The target is a putative NADPH-quinone reductase from Chitinophaga.

Target sequence: MLHGDIEKTGINHEFAKAYRQGAEKVGATVKEIAIMDLKFLPNKQFNNQITPLEPDLLDAAEKVKWANHIVLFCTVNHDSIPAKLSGFFDRLFAPGQHYAGKSARIVSVLDEASWKEWQMNKTPTYHAIKRNVLERCRIIPVRTCTIGYVHSPENDYAKKWIAKMIAFGEKFM

Starting nanobody, numbered sequentially like the target: EVQLVESGGGLVQAGESLRLSCAASGSIDDAVIVGWYRQPPGKQREGVAAIFDSGTIKYAESVKGRFAISKANAKNTVYLQMNSLRPEDTAVYYCKVQGDEGDYWGQGTQVTVSS

All structures and effects described here are computed predictions, and none has been tested in an experiment.

Would D53N, in CDR2, be a step backward for this binder? No, it is a predicted step forward. The binder's Asp53 hydrogen-bonds to the target's Tyr157 and Trp161 and forms a salt bridge with Lys160. Asn53 instead rests against Gly148 and Tyr157 and bonds to the Tyr149 backbone, while the binder's Asp30 takes over the salt bridge. An amide can both donate and accept hydrogen bonds, which may suit this exposed backbone. The mutant becomes the baseline.

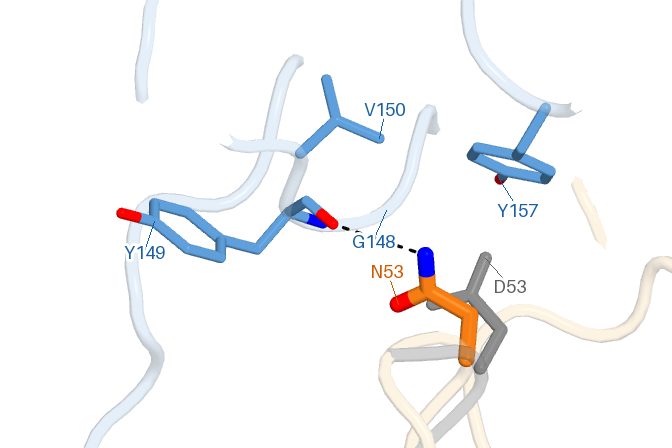
D53N near the target's Gly148, Tyr149 and Tyr157, with the old side chain gray, the new one orange and target residues blue. The close-ups each come from a single predicted structure, whose polar contacts are dashed; the description keeps to bonds found in a majority of the models.

Indicate whether D100E, in CDR3, raises, lowers or preserves binding. It raises predicted binding. The binder's Asp100 touches the target's Trp161 and makes a backbone-to-backbone hydrogen bond with Thr146. Glu100 lies along Cys145 and Thr146 and bonds to Thr144 and Thr146, so the extra methylene probably brings the carboxylate within reach of this strand's hydroxyls. The binder's Asn53 also switches to the backbone of Thr146 and Gly148. D100E is carried forward.

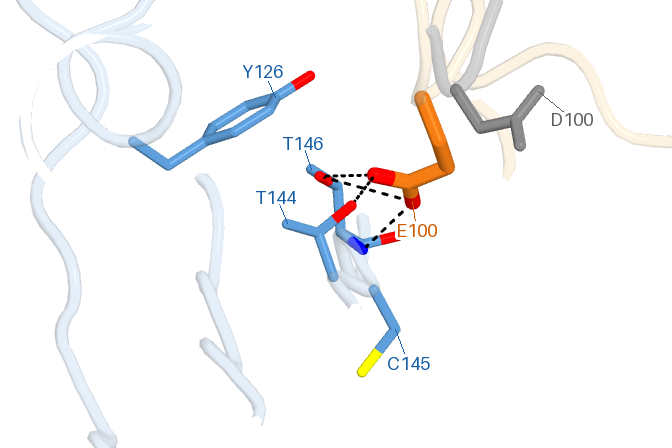
D100E beside the target's Thr144, Cys145 and Thr146.

Does the G35L mutant, altered in CDR1, hold the target more tightly? Seemingly not; its predicted grip loosens. The binder's Gly35 just grazes the target's Trp118, and Leu35 only brushes Trp115 and Trp118. The binder's Tyr37 and Ala50 lose their packing against Trp118, although Phe52 and Gln98 gain some. Leucine may take up room that the indole ring needs. Gly35 stays.

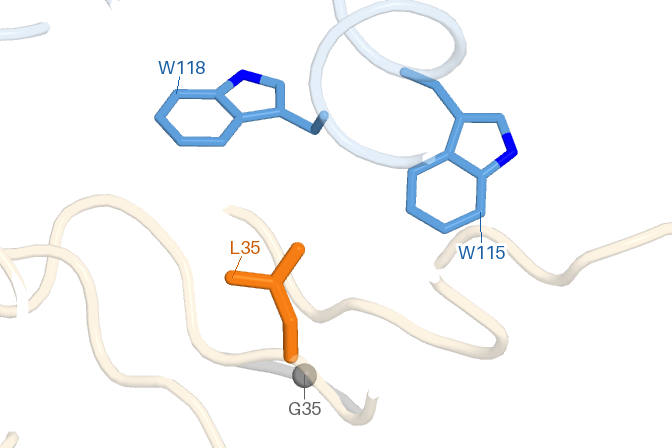
G35L with the target's Trp115 and Trp118.

Would A50Y, in CDR2, disrupt binding? Yes, severely, according to the prediction. The binder's Ala50 nestles against the helical target residues Trp115 and Trp118. The mutant cannot be placed reliably, so its contacts are unknown, but a tyrosine ring is plausibly too large for a space that suits a methyl group. The baseline stands.

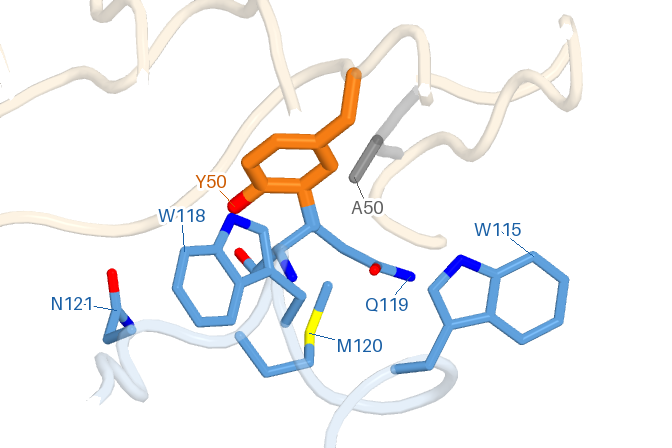
A50Y near the target's Trp115, Trp118 and Gln119.

Claim: the mutant combining V32G, Y59F, K96L and G99K binds better than the baseline. Agree or disagree? Disagree; it is predicted to bind far worse. In the baseline, the binder's Val32 contacts the target's Thr146, and Lys96 lies against Trp118 and hydrogen-bonds to Asn121. Tyr59 and Gly99 only skim the target. Leucine cannot reproduce lysine's side-chain bond, but with no dependable pose and simultaneous changes, no single mutation can be blamed. All are discarded.

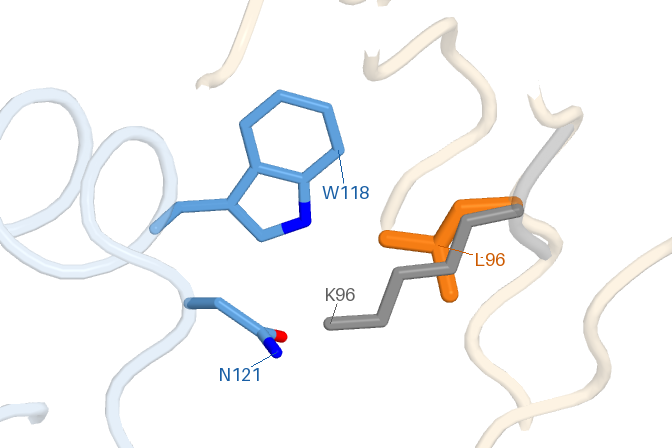
K96L with the target's Trp118 and Asn121.

Compare the CDR3 mutant Q98A with the baseline: which binds more tightly? The baseline does, by a wide predicted margin. The binder's Gln98 hydrogen-bonds to the target's Trp118, whereas Ala98 merely touches it. Tryptophan is mostly hydrophobic, but its ring NH is a hydrogen-bond donor, and this result suggests that a polar partner matters here. Gln98 is retained.

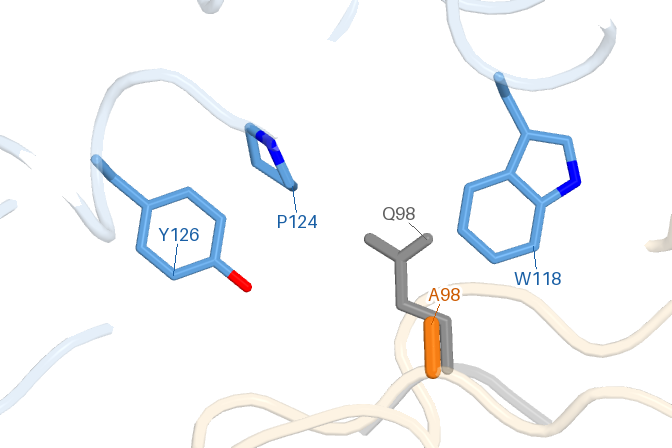
Q98A among the target's Trp118, Pro124 and Tyr126.

Would V32Q, I33F, F52L and N53Y together be a step backward? Yes, predicted binding worsens sharply. The binder's Val32, Ile33 and Phe52 between them cover the target's Thr146, Leu110, Trp115 and Trp118, while Asn53 bonds to Tyr157 and nearby backbone. The mutant has no trustworthy placement. Reshaping the hydrophobic surface and removing the amide could each contribute, and the baseline is unchanged.

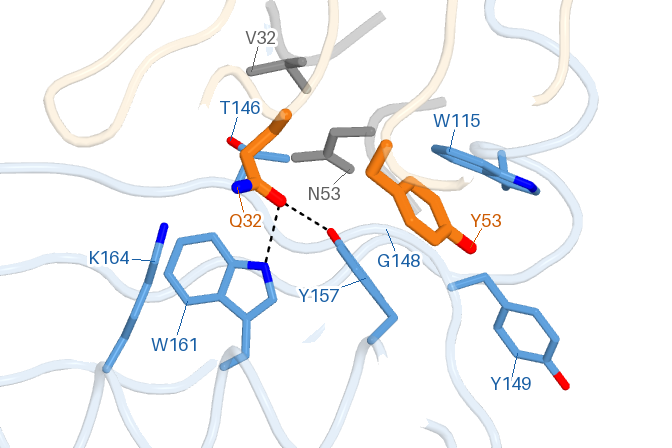
N53Y and V32Q near the target's Thr146, Gly148 and Tyr157.

Indicate whether combining G35I, F52I, S54Y and K58M raises, lowers or preserves binding. It greatly lowers predicted binding. The binder's Ile35 gains contact with the target's Trp118, but Ile52 touches Gly148 in place of Leu110 and Trp115. Tyr54 forfeits serine's bond to the Tyr149 backbone, and Met58 lacks lysine's salt bridge with Glu112. The binder shifts, losing hydrogen bonds from its Lys96, Gln98 and Glu100, and new Glu100 contacts apparently fail to compensate. These mutations, whose effects cannot be separated, are dropped.

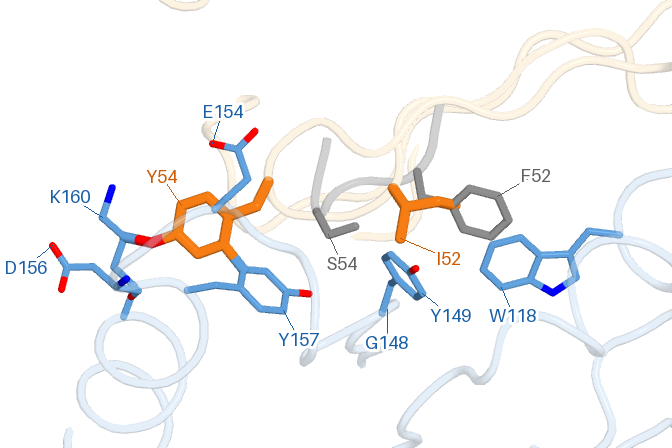
S54Y and F52I with the target's Gly148, Tyr157 and Lys160.

Does the CDR2 mutant S54N hold on more tightly? Seemingly not; its modelled hold weakens. The binder's Ser54 fits against the target's Gly148, Tyr149 and Tyr157 and bonds to the Tyr149 backbone. Asn54 keeps only contact with Tyr149, and the binder also loses the bonds from Asn53 to Thr146 and from Glu100 to Thr144. A small hydroxyl seems to fit this loop better than a larger amide, so Ser54 remains.

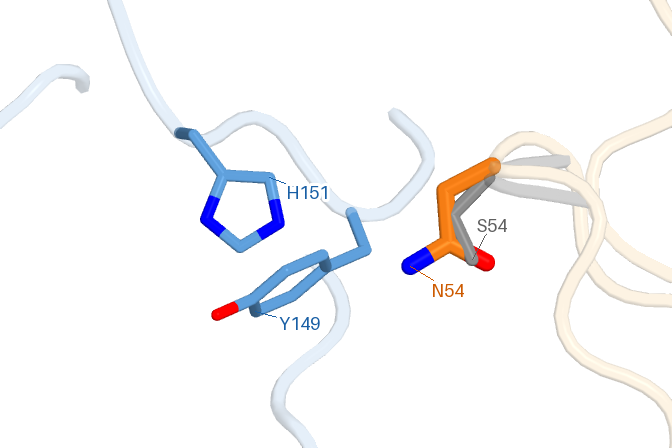
S54N beside the target's Tyr149 and His151.

Would K58W, in CDR2, disrupt binding? Yes, the predicted disruption is large. The binder's Lys58 lies against the target's Trp115 and Tyr149 and pairs with Glu112. Tryptophan removes the charge and puts a broad, rigid ring in place of a flexible chain. Crowding is a plausible cause, though the mutant's pose is too uncertain to show it. The baseline is kept.

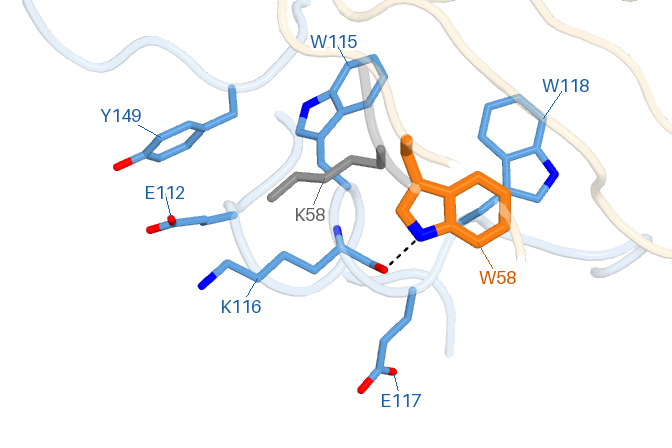
K58W near the target's Glu112, Trp115 and Tyr149.

Claim: the K58H mutant is a better binder than the baseline. Agree or disagree? Disagree; the two are predicted to be about equal. The binder's His58 still touches the target's Trp115 but gives up Tyr149 and the Glu112 salt bridge, while Phe52 gains contact with Ser114. The salt bridge therefore looks dispensable, which points to size as tryptophan's likelier problem. K58H is not adopted.

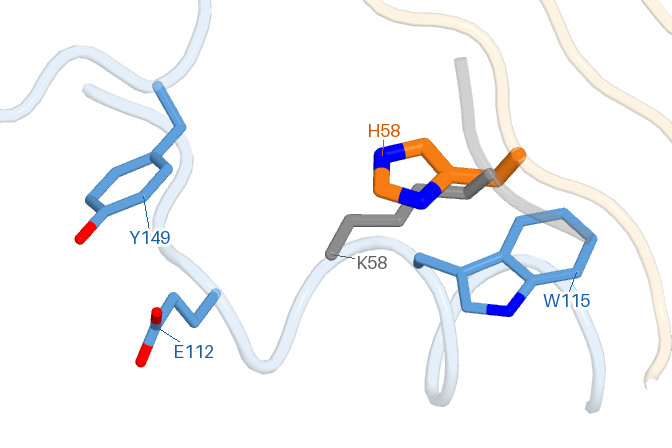
K58H with the target's Glu112, Trp115 and Tyr149.

Compare the E100M mutant with the baseline: which binds more tightly? The prediction strongly favors the baseline. The binder's Met100 touches the target's Trp161 and makes a backbone bond with Thr146, much as aspartate does, but lacks glutamate's side-chain bonds to Thr144 and Thr146. The pose moves, and the binder's Asn53 loses its backbone partners. This strand appears to need both reach and good hydrogen-bond acceptors. Glu100 stays.

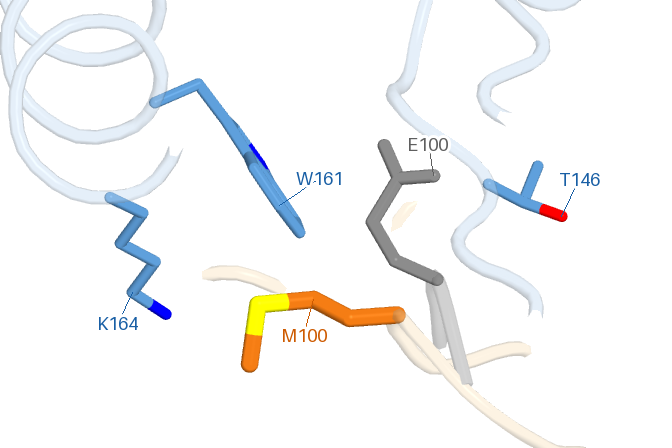
E100M near the target's Thr146, Trp161 and Lys164.

Would K58N, Q98D, G99L and D103E together be a step backward? No, they are a predicted step forward. The binder's Asn58 keeps contact with the target's Trp115 while giving up Glu112 and Tyr149, and Asp98 preserves glutamine's hydrogen bond to Trp118. Leu99, like glycine, only grazes Tyr126, and Glu103 brushes Asn121 where aspartate has no steady partner. These contacts do not clearly explain the gain, and no mutation can be credited alone. The whole set enters the baseline.

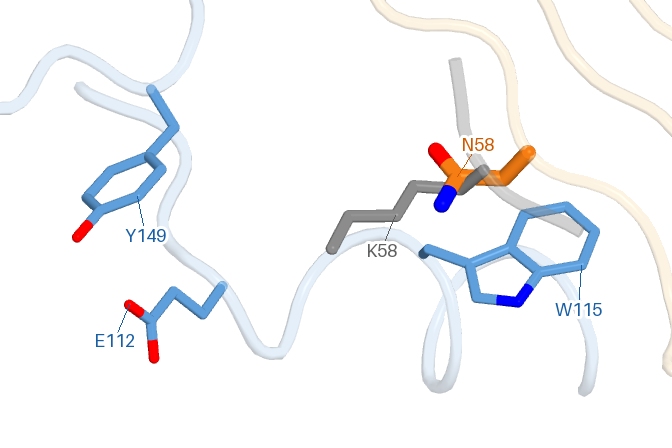
K58N beside the target's Glu112, Trp115 and Tyr149.

Indicate whether G35D raises, lowers or preserves binding. It lowers predicted binding drastically. The binder's Gly35 sits at the fringe of the target's Trp118, and with aspartate there, no reliable complex emerges. As with leucine, space may be short, and burying a charge could add to the cost. Glycine is kept.

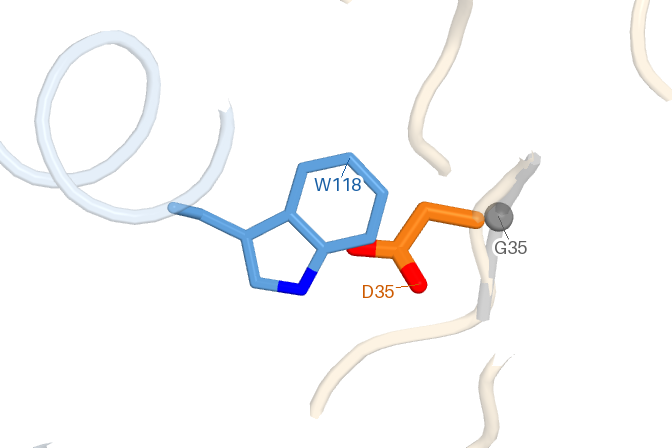
G35D next to the target's Trp118.

Does the mutant carrying V32P, G35S, A50L and L99I grip more tightly? Seemingly not; its predicted grip is far looser. The binder's Val32 normally meets the target's Thr146, Gly35 and Ala50 border Trp118, and Leu99 skims Tyr126. The mutant's pose is unresolved. Added bulk beside the tryptophan fits the earlier pattern, but proline could also distort CDR1, so the cause stays open. None is carried forward.

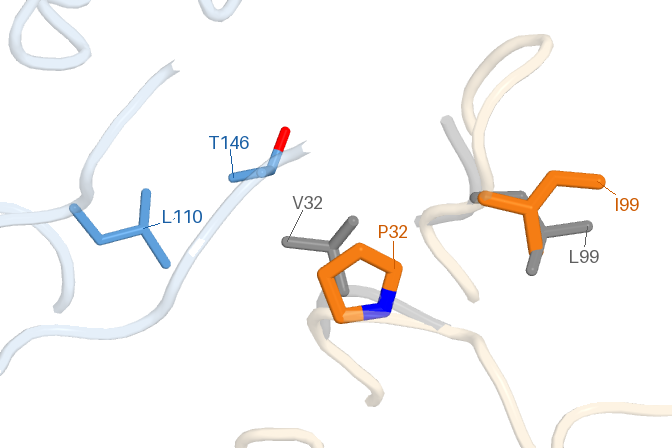
V32P and L99I with the target's Leu110 and Thr146.

Would S54G, N58D, G102V and E103Y together disrupt binding? Yes, predicted binding suffers badly. The binder's Gly54 trades serine's close fit against the target's Gly148 and Tyr157 for glancing contacts. Asp58 still meets Trp115, Val102 loses a faint contact with His127, and Tyr103 reaches Thr123. The binder's Asp98 also loses its bond to Trp118, which may matter given the Q98A result, though no mutation is isolated. The baseline stands.

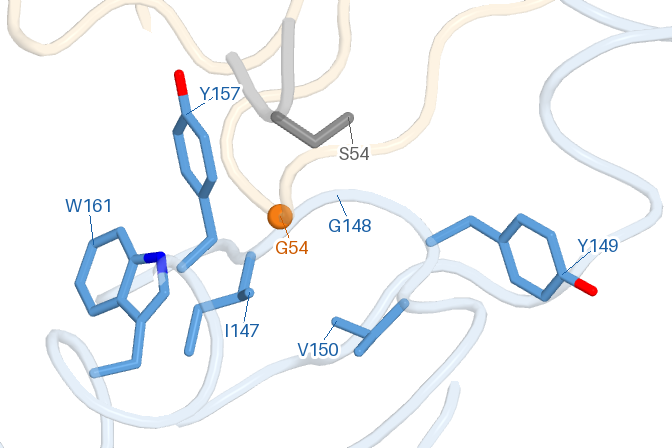
S54G among the target's Gly148, Tyr149 and Tyr157.

The best design overall carries D53N, K58N, Q98D, G99L, D100E and D103E. It is predicted to bind far better than the starting nanobody, with moderate confidence in its modelled interface.

Final sequence: EVQLVESGGGLVQAGESLRLSCAASGSIDDAVIVGWYRQPPGKQREGVAAIFNSGTINYAESVKGRFAISKANAKNTVYLQMNSLRPEDTAVYYCKVDLEEGEYWGQGTQVTVSS

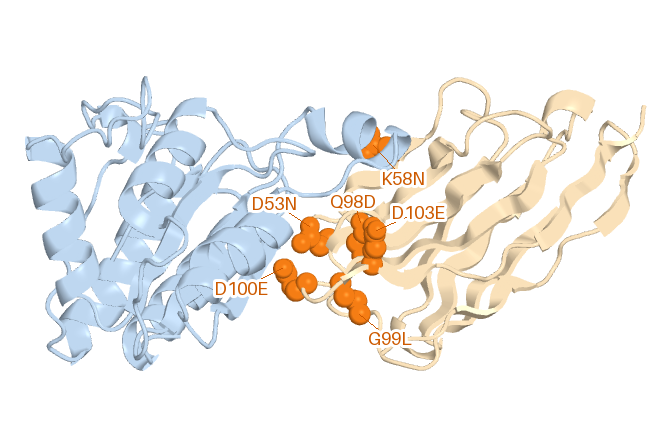
The final complex, with the target pale blue, the binder pale orange and side chains that differ from the start shown as orange spheres.

The predictions favor a binder that leaves room for the target's Trp115 and Trp118. That means glycine at binder position 35, alanine at 50, and a hydrogen-bonding side chain such as glutamine or aspartate at 98. Binder position 58 accepts lysine, histidine or asparagine and appears not to need a positive charge. The binder's Val32, Ile33, Tyr37, Gly47, Phe52, Lys96 and Trp105 supply the surrounding contacts, although none is tested alone.

Along the target's strand and loop from Thr144 to Tyr149, the predictions favor polar groups of the right length: glutamate at binder position 100 for the threonines, asparagine at 53 for the backbone, and a compact serine at 54. They argue against added bulk or charge at 35, large rings at 50 or 58, and nonpolar replacements at 98 or 100.